Side-chain replacements in a nanobody modelled against a Rheinheimera lumazine-binding protein

The target was a lumazine-binding protein from Rheinheimera, or possibly one domain of it. The site combined a helical stretch with the neighbouring edge of a beta sheet. All structures and changes in binding came from prediction, and none from experiment.

Target sequence: MKSFVLSVALLFAFNSVPAKAQSTDAELVQQVIQSAYIDGFANLVDISAMERGFHPSFEVLRLKDGNVEKTPIAHWIAGAKKRVENAAGAAPQIIYTGKYLQLDVTGSVAVSKLEVYKSDKLAYTDYLSLYKFDEGWRIVSKVSHSH

Starting nanobody: QVQLQESGGGLVQAGGSLRLSCAASERTDSIMGMGWFRQGPGKEREFAAAIRFIRSTTYYADSVKGRFTISRDNDKNTVYLQMNSLKPDDTAVYYCAATLFYLRATLFTPDKMDYWGQGTQVTVSS

The target's helical residues at the site lay between Ala26 and Asn43, and its strand residues were Thr97 to Leu103 and Tyr117. Numbering is sequential along each chain, not by an antibody scheme. Below, replaced residues always belong to the nanobody and their contact partners to the target. A script chose the replacements, and each mutant was compared with the working design, the best up to that point.

The first mutant combined Ser30 to Arg in CDR1 with Phe53 to Gly in CDR2. Ser30 had hydrogen-bonded to the backbone of target Leu101 and Gln102, while Phe53 only grazed Glu27. The mutant ranked worse. Arg30 kept just the Leu101 bond, Gly53 made no lasting contact, and the nanobody's framework Arg72 lost its salt bridge to Glu27. Either lost polar interaction may have mattered.

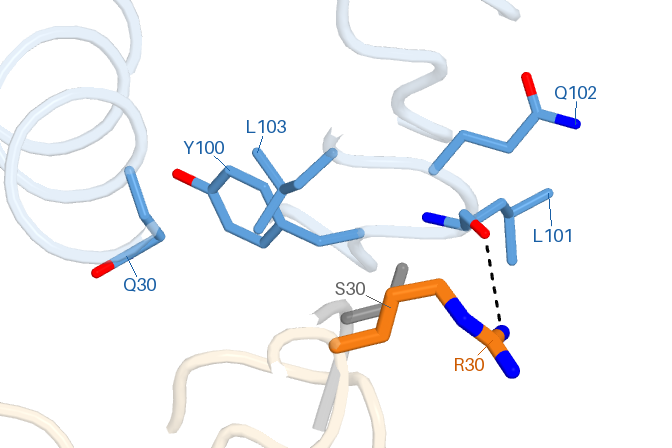
Ser30 to Arg near target Tyr100, Leu101 and Gln102, with the old side chain gray, the new one orange and target residues blue. The close-ups each come from a single predicted structure, whose polar contacts are dashed; a bond that most other predictions lack is treated as absent in the text.

Asp29 to Asn in CDR1 was paired with Tyr102 to Phe in CDR3. Asp29 had rested against Ala26, its backbone bonded to Gln30, and Tyr102 had lain against Gln34, pairing backbones with Gly98. The ranking was essentially unchanged. Those contacts survived, and Asn29 added a backbone hydrogen bond to target Leu103 without evident benefit. The tyrosine hydroxyl appeared dispensable.

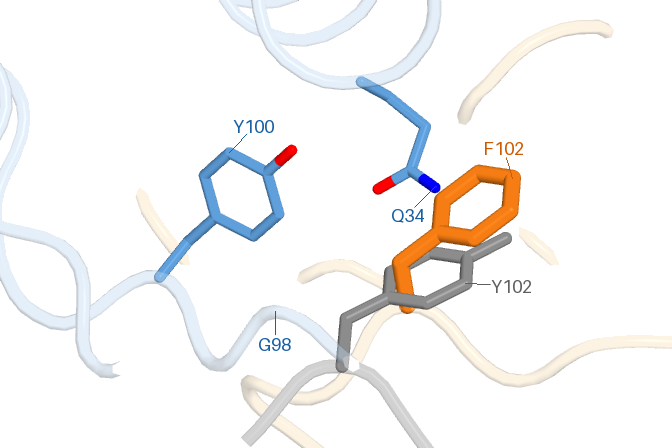
Tyr102 to Phe beside target Gln34, Gly98 and Tyr100.

Next came Asp29 to Leu, again beside Ala26, and Arg104 to Tyr, which removed a CDR3 salt bridge to Asp39. This mutant ranked better and became the working design. Leu29 preserved the aspartate's contacts, Tyr104 hydrogen-bonded to Gln34 and Asp39 while leaning on Ile94, and the nanobody's Lys76 reached Glu27. Tyrosine plausibly suited this mixed polar and nonpolar patch, and leucine the nonpolar Ala26, but their contributions could not be separated.

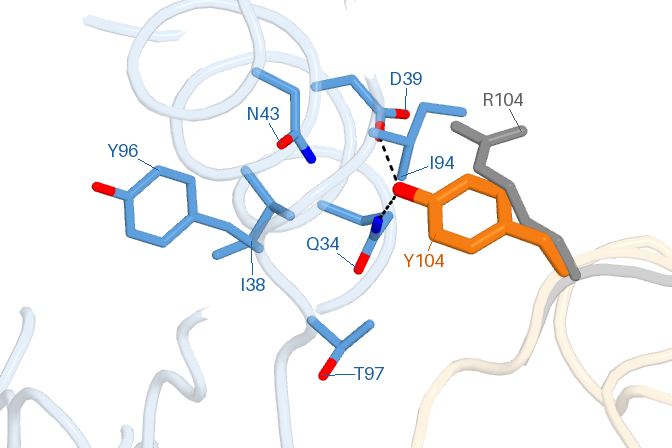
Arg104 to Tyr among target Gln34, Asp39 and Ile94.

Tyr102 to Trp and Tyr104 to Ser altered both tyrosines contacting Gln34, the latter also engaged with Asp39 and Ile94. The pair ranked far worse. The nanobody could not be placed reliably, so new contacts were unknown. Tryptophan may have been too bulky, or serine too short to span the patch.

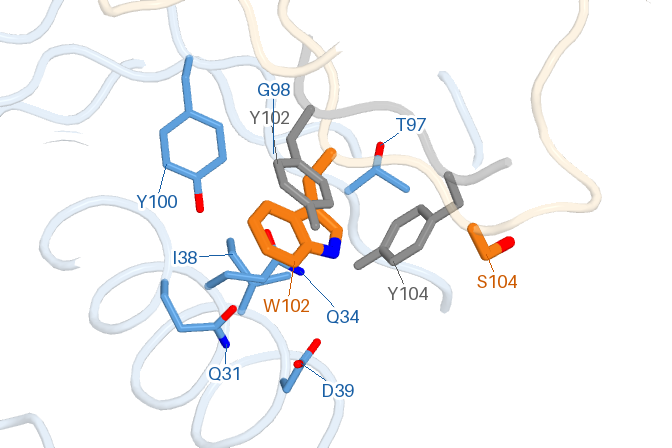
Tyr102 to Trp and Tyr104 to Ser near target Gln34, Asp39 and Gly98.

Arg55 to Gly removed a CDR2 side chain that brushed Gln31, and Tyr102 to Arg exchanged the ring lying against Gln34. The result ranked far worse, with no dependable binding geometry. Arginine at 102 was the likelier cause, since it put a flexible, charged chain where a ring had made close contact.

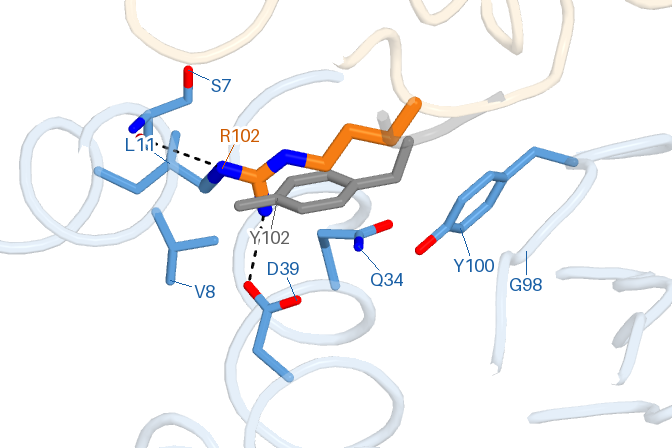
Tyr102 to Arg near target Gln34, Asp39 and Gly98.

Phe101 to Lys and Tyr104 to Lys were tested together in CDR3. Phe101 had lain against Lys99 and Tyr117, and Tyr104 against Ile94 while bonding to Gln34 and Asp39. This mutant ranked far worse, and its position on the target was uncertain. Losing two rings probably cost packing, and Lys101 may have been repelled by target Lys99.

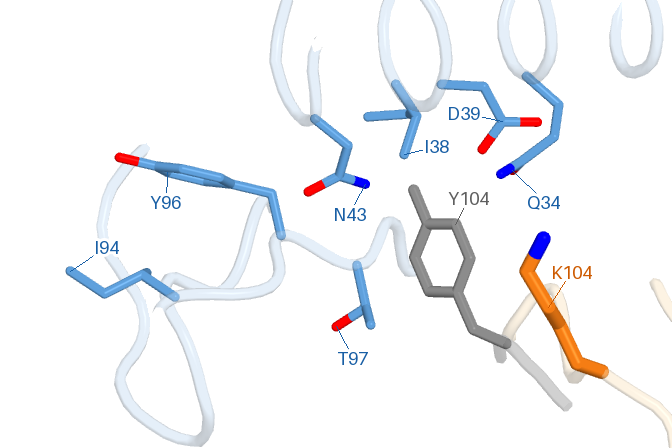
Tyr104 to Lys near target Gln34, Asp39 and Ile94.

Arg55 to Gly, at the marginal Gln31 contact, was then combined with Phe101 to Trp, at the contact with Lys99 and Tyr117. The combination ranked better, and both replacements were carried forward. Trp101 extended over Thr97 and Gly98 as well, whereas Gly55 had no persistent partner. The nanobody's Ser30 traded its hydrogen bond to Gln102 for simple contact. The broader ring was the likely source of the gain, and the tolerance of Gly55 further implicated Arg102 in the earlier decline.

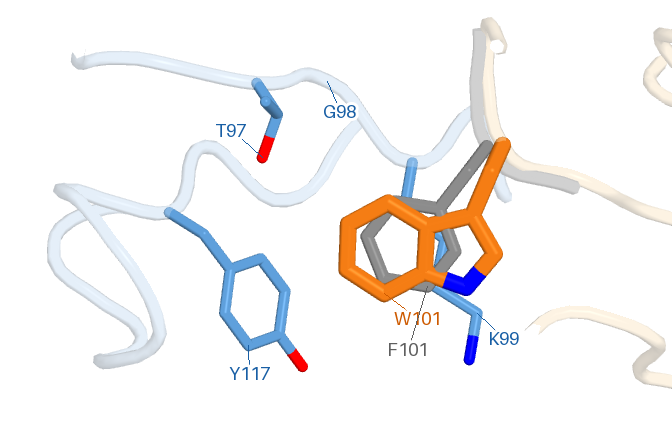
Phe101 to Trp against target Thr97, Gly98, Lys99 and Tyr117.

In CDR1, Ser30 to Tyr accompanied Met32 to Ile. The serine had bonded to the Leu101 backbone and touched Gln102, and the methionine had met Gln30 and Tyr100. This mutant ranked worse. Tyr30 contacted only Leu103, and Ile32 only Tyr100. The ring was probably too large to bond to the strand edge, and the branched isoleucine too short to reach the helix.

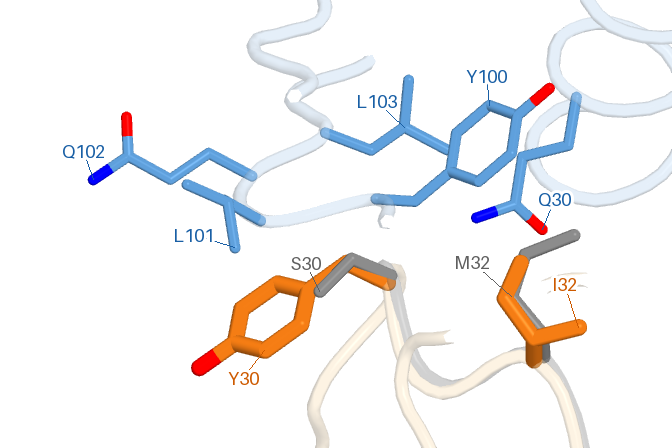
Ser30 to Tyr and Met32 to Ile near target Gln30, Tyr100 and Leu103.

Phe53 to Asn changed a residue that skimmed Glu27, and Tyr102 to Trp enlarged the ring beside Gln34 and Gly98. Together they ranked far worse. Asn53 scarcely reached Gln30, while Trp102 kept the tyrosine's contacts and added Gln30. The nanobody shifted: its Leu29 let go of Ala26, Gln30 and Leu103, and its Ile31 took over the first two. Both mutants containing Trp102 had fared badly, suggesting that the larger ring displaced the binder.

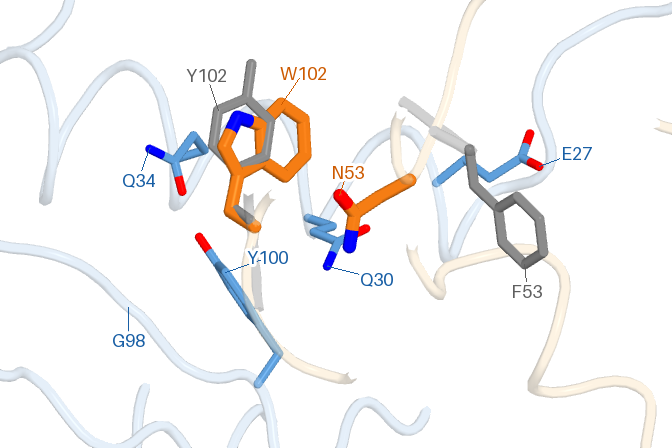
Tyr102 to Trp and Phe53 to Asn near target Glu27, Gln30, Gln34 and Gly98.

Ser30 to Asn, at the contact with Leu101 and Gln102, was made with Leu107 to Asn, at a CDR3 position lacking a regular partner. The mutant ranked better and replaced the working design. Asn30 hydrogen-bonded to the backbone of both Tyr100 and Leu101 and nestled against them and Gln102, although the nanobody's Leu100 lost touch with target Leu101. Asn107 stayed clear of the target. A short amide, able to donate and accept hydrogen bonds, probably matched the strand edge.

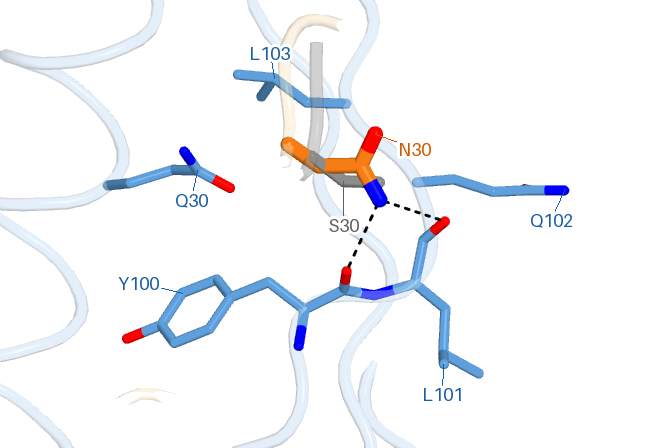
Ser30 to Asn alongside target Tyr100, Leu101 and Gln102.

Leu29 to Val shortened the residue that touched Ala26 and Leu103 and bonded through its backbone to Gln30, while Thr106 to Ser changed a CDR3 residue without sustained contact. The mutant ranked about level and was not adopted. Val29 retained both nonpolar contacts but not the hydrogen bond, and the nanobody's Asn30 no longer rested on Tyr100. Position 29 seemed to allow some variation in size.

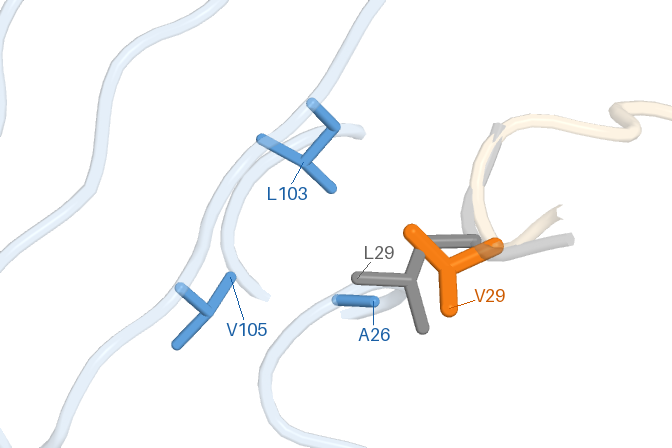
Leu29 to Val near target Ala26 and Leu103.

Asn30 to Gln lengthened the side chain bonded to Tyr100 and Leu101, and Ile31 to Ser changed a neighbour in faint contact with Gln30. This pair ranked far worse and gave no trustworthy placement. One extra methylene may have carried the amide past its partners, consistent with the results for arginine and tyrosine there. Ser31 could also have disturbed CDR1.

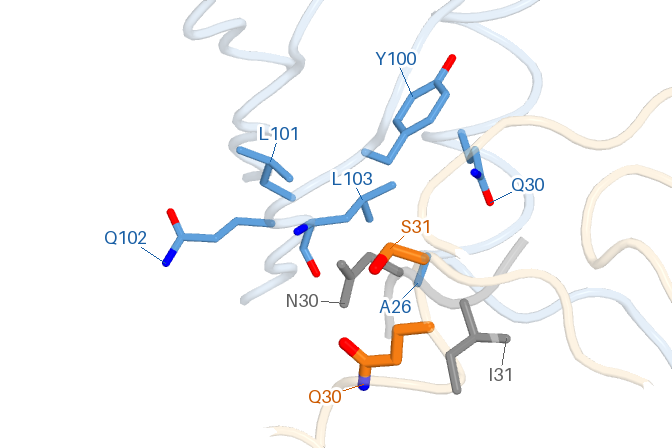
Asn30 to Gln and Ile31 to Ser near target Gln30, Tyr100 and Leu101.

Ile54 to Asn in CDR2 was joined with Tyr102 to Thr. Ile54 had sat against Gln30 and Gln31, and Tyr102 against Gln34 with its backbone paired to Gly98. The outcome ranked far worse. Yet these contacts persisted, Thr102 added hydrogen bonds to Gln34 and Gly98, and the nanobody's Lys112 gained a salt bridge to Asp120. The contacts did not explain the decline, though reduced nonpolar surface was a possible cause.

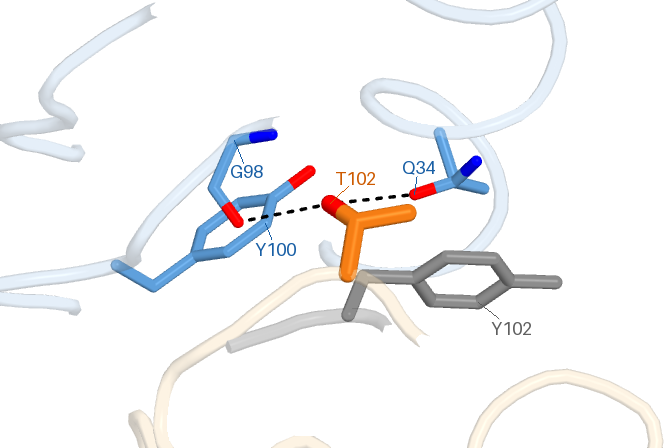
Tyr102 to Thr beside target Gln34, Gly98 and Tyr100.

Leu100 to Phe and Asp114 to Trp altered two CDR3 residues around target Lys99. Leu100 had flanked it while pairing backbones with target Tyr100, and Asp114 had formed a salt bridge with it. The mutant ranked far worse, and no credible complex emerged. The salt bridge was necessarily gone, and two added rings may have crowded the lysine.

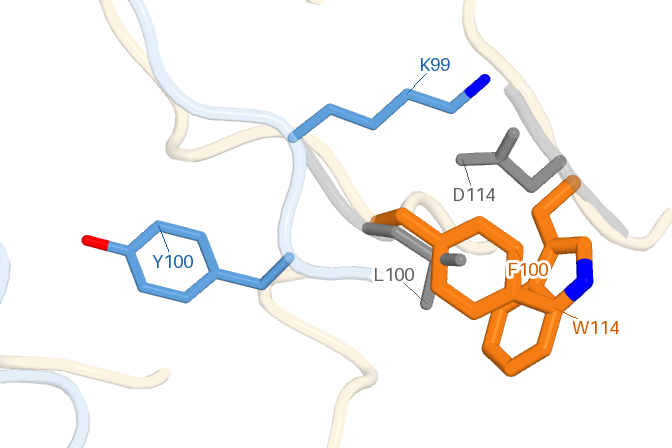
Leu100 to Phe and Asp114 to Trp near target Lys99 and Tyr100.

Leu29 to Asp was combined with Trp101 to Arg. Leu29 had contacted Ala26, Gln30 and Leu103, and Trp101 had covered Thr97, Lys99 and Tyr117. This mutant ranked far worse. Asp29 held no stable contact, and Arg101 kept only Lys99, bringing two positive charges together. Repulsion and lost ring packing were the likelier causes, as aspartate at 29 had engaged the target in the starting design.

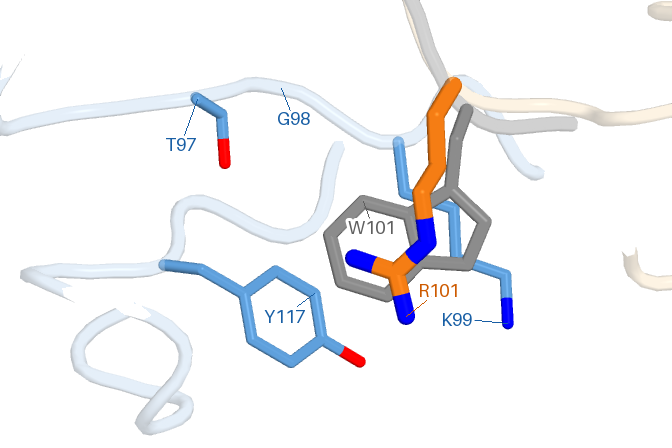
Trp101 to Arg near target Thr97, Lys99 and Tyr117.

The best design overall carried Asp29 to Leu, Ser30 to Asn, Arg55 to Gly, Phe101 to Trp, Arg104 to Tyr and Leu107 to Asn. It ranked far better than the start, and its interface was predicted with confidence.

Final nanobody: QVQLQESGGGLVQAGGSLRLSCAASERTLNIMGMGWFRQGPGKEREFAAAIRFIGSTTYYADSVKGRFTISRDNDKNTVYLQMNSLKPDDTAVYYCAATLWYLYATNFTPDKMDYWGQGTQVTVSS

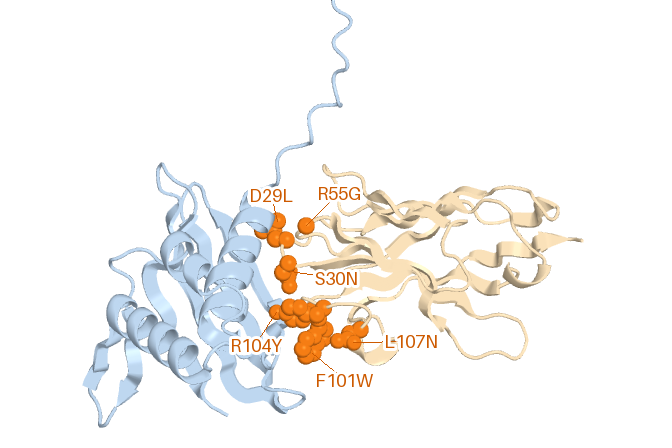
The whole final complex, with the target pale blue, the nanobody pale orange and side chains that differ from the start as orange spheres.

Because replacements came in pairs, preferences at single positions remained inferences. The predictions favored a CDR3 that paired with the target's strand through the backbones of nanobody residues 100 and 102 and presented three aromatic side chains: Trp101 over Thr97, Lys99 and Tyr117, Tyr or Phe at 102 against Gln34, and Tyr104 linking Gln34, Asp39 and Ile94. In CDR1 they favored a short amide at 30 for the strand edge and accepted Leu or Val at 29 beside Ala26 and Leu103. The nanobody's Met32, Ile54 and Leu100 supplied further packing, and its Arg72 and Asp114 complemented target Glu27 and Lys99. The predictions argued against positive charge at 101, long or bulky side chains at 30, Trp, Arg or Thr at 102, Ser or Lys at 104, and added bulk at 100 and 114 together.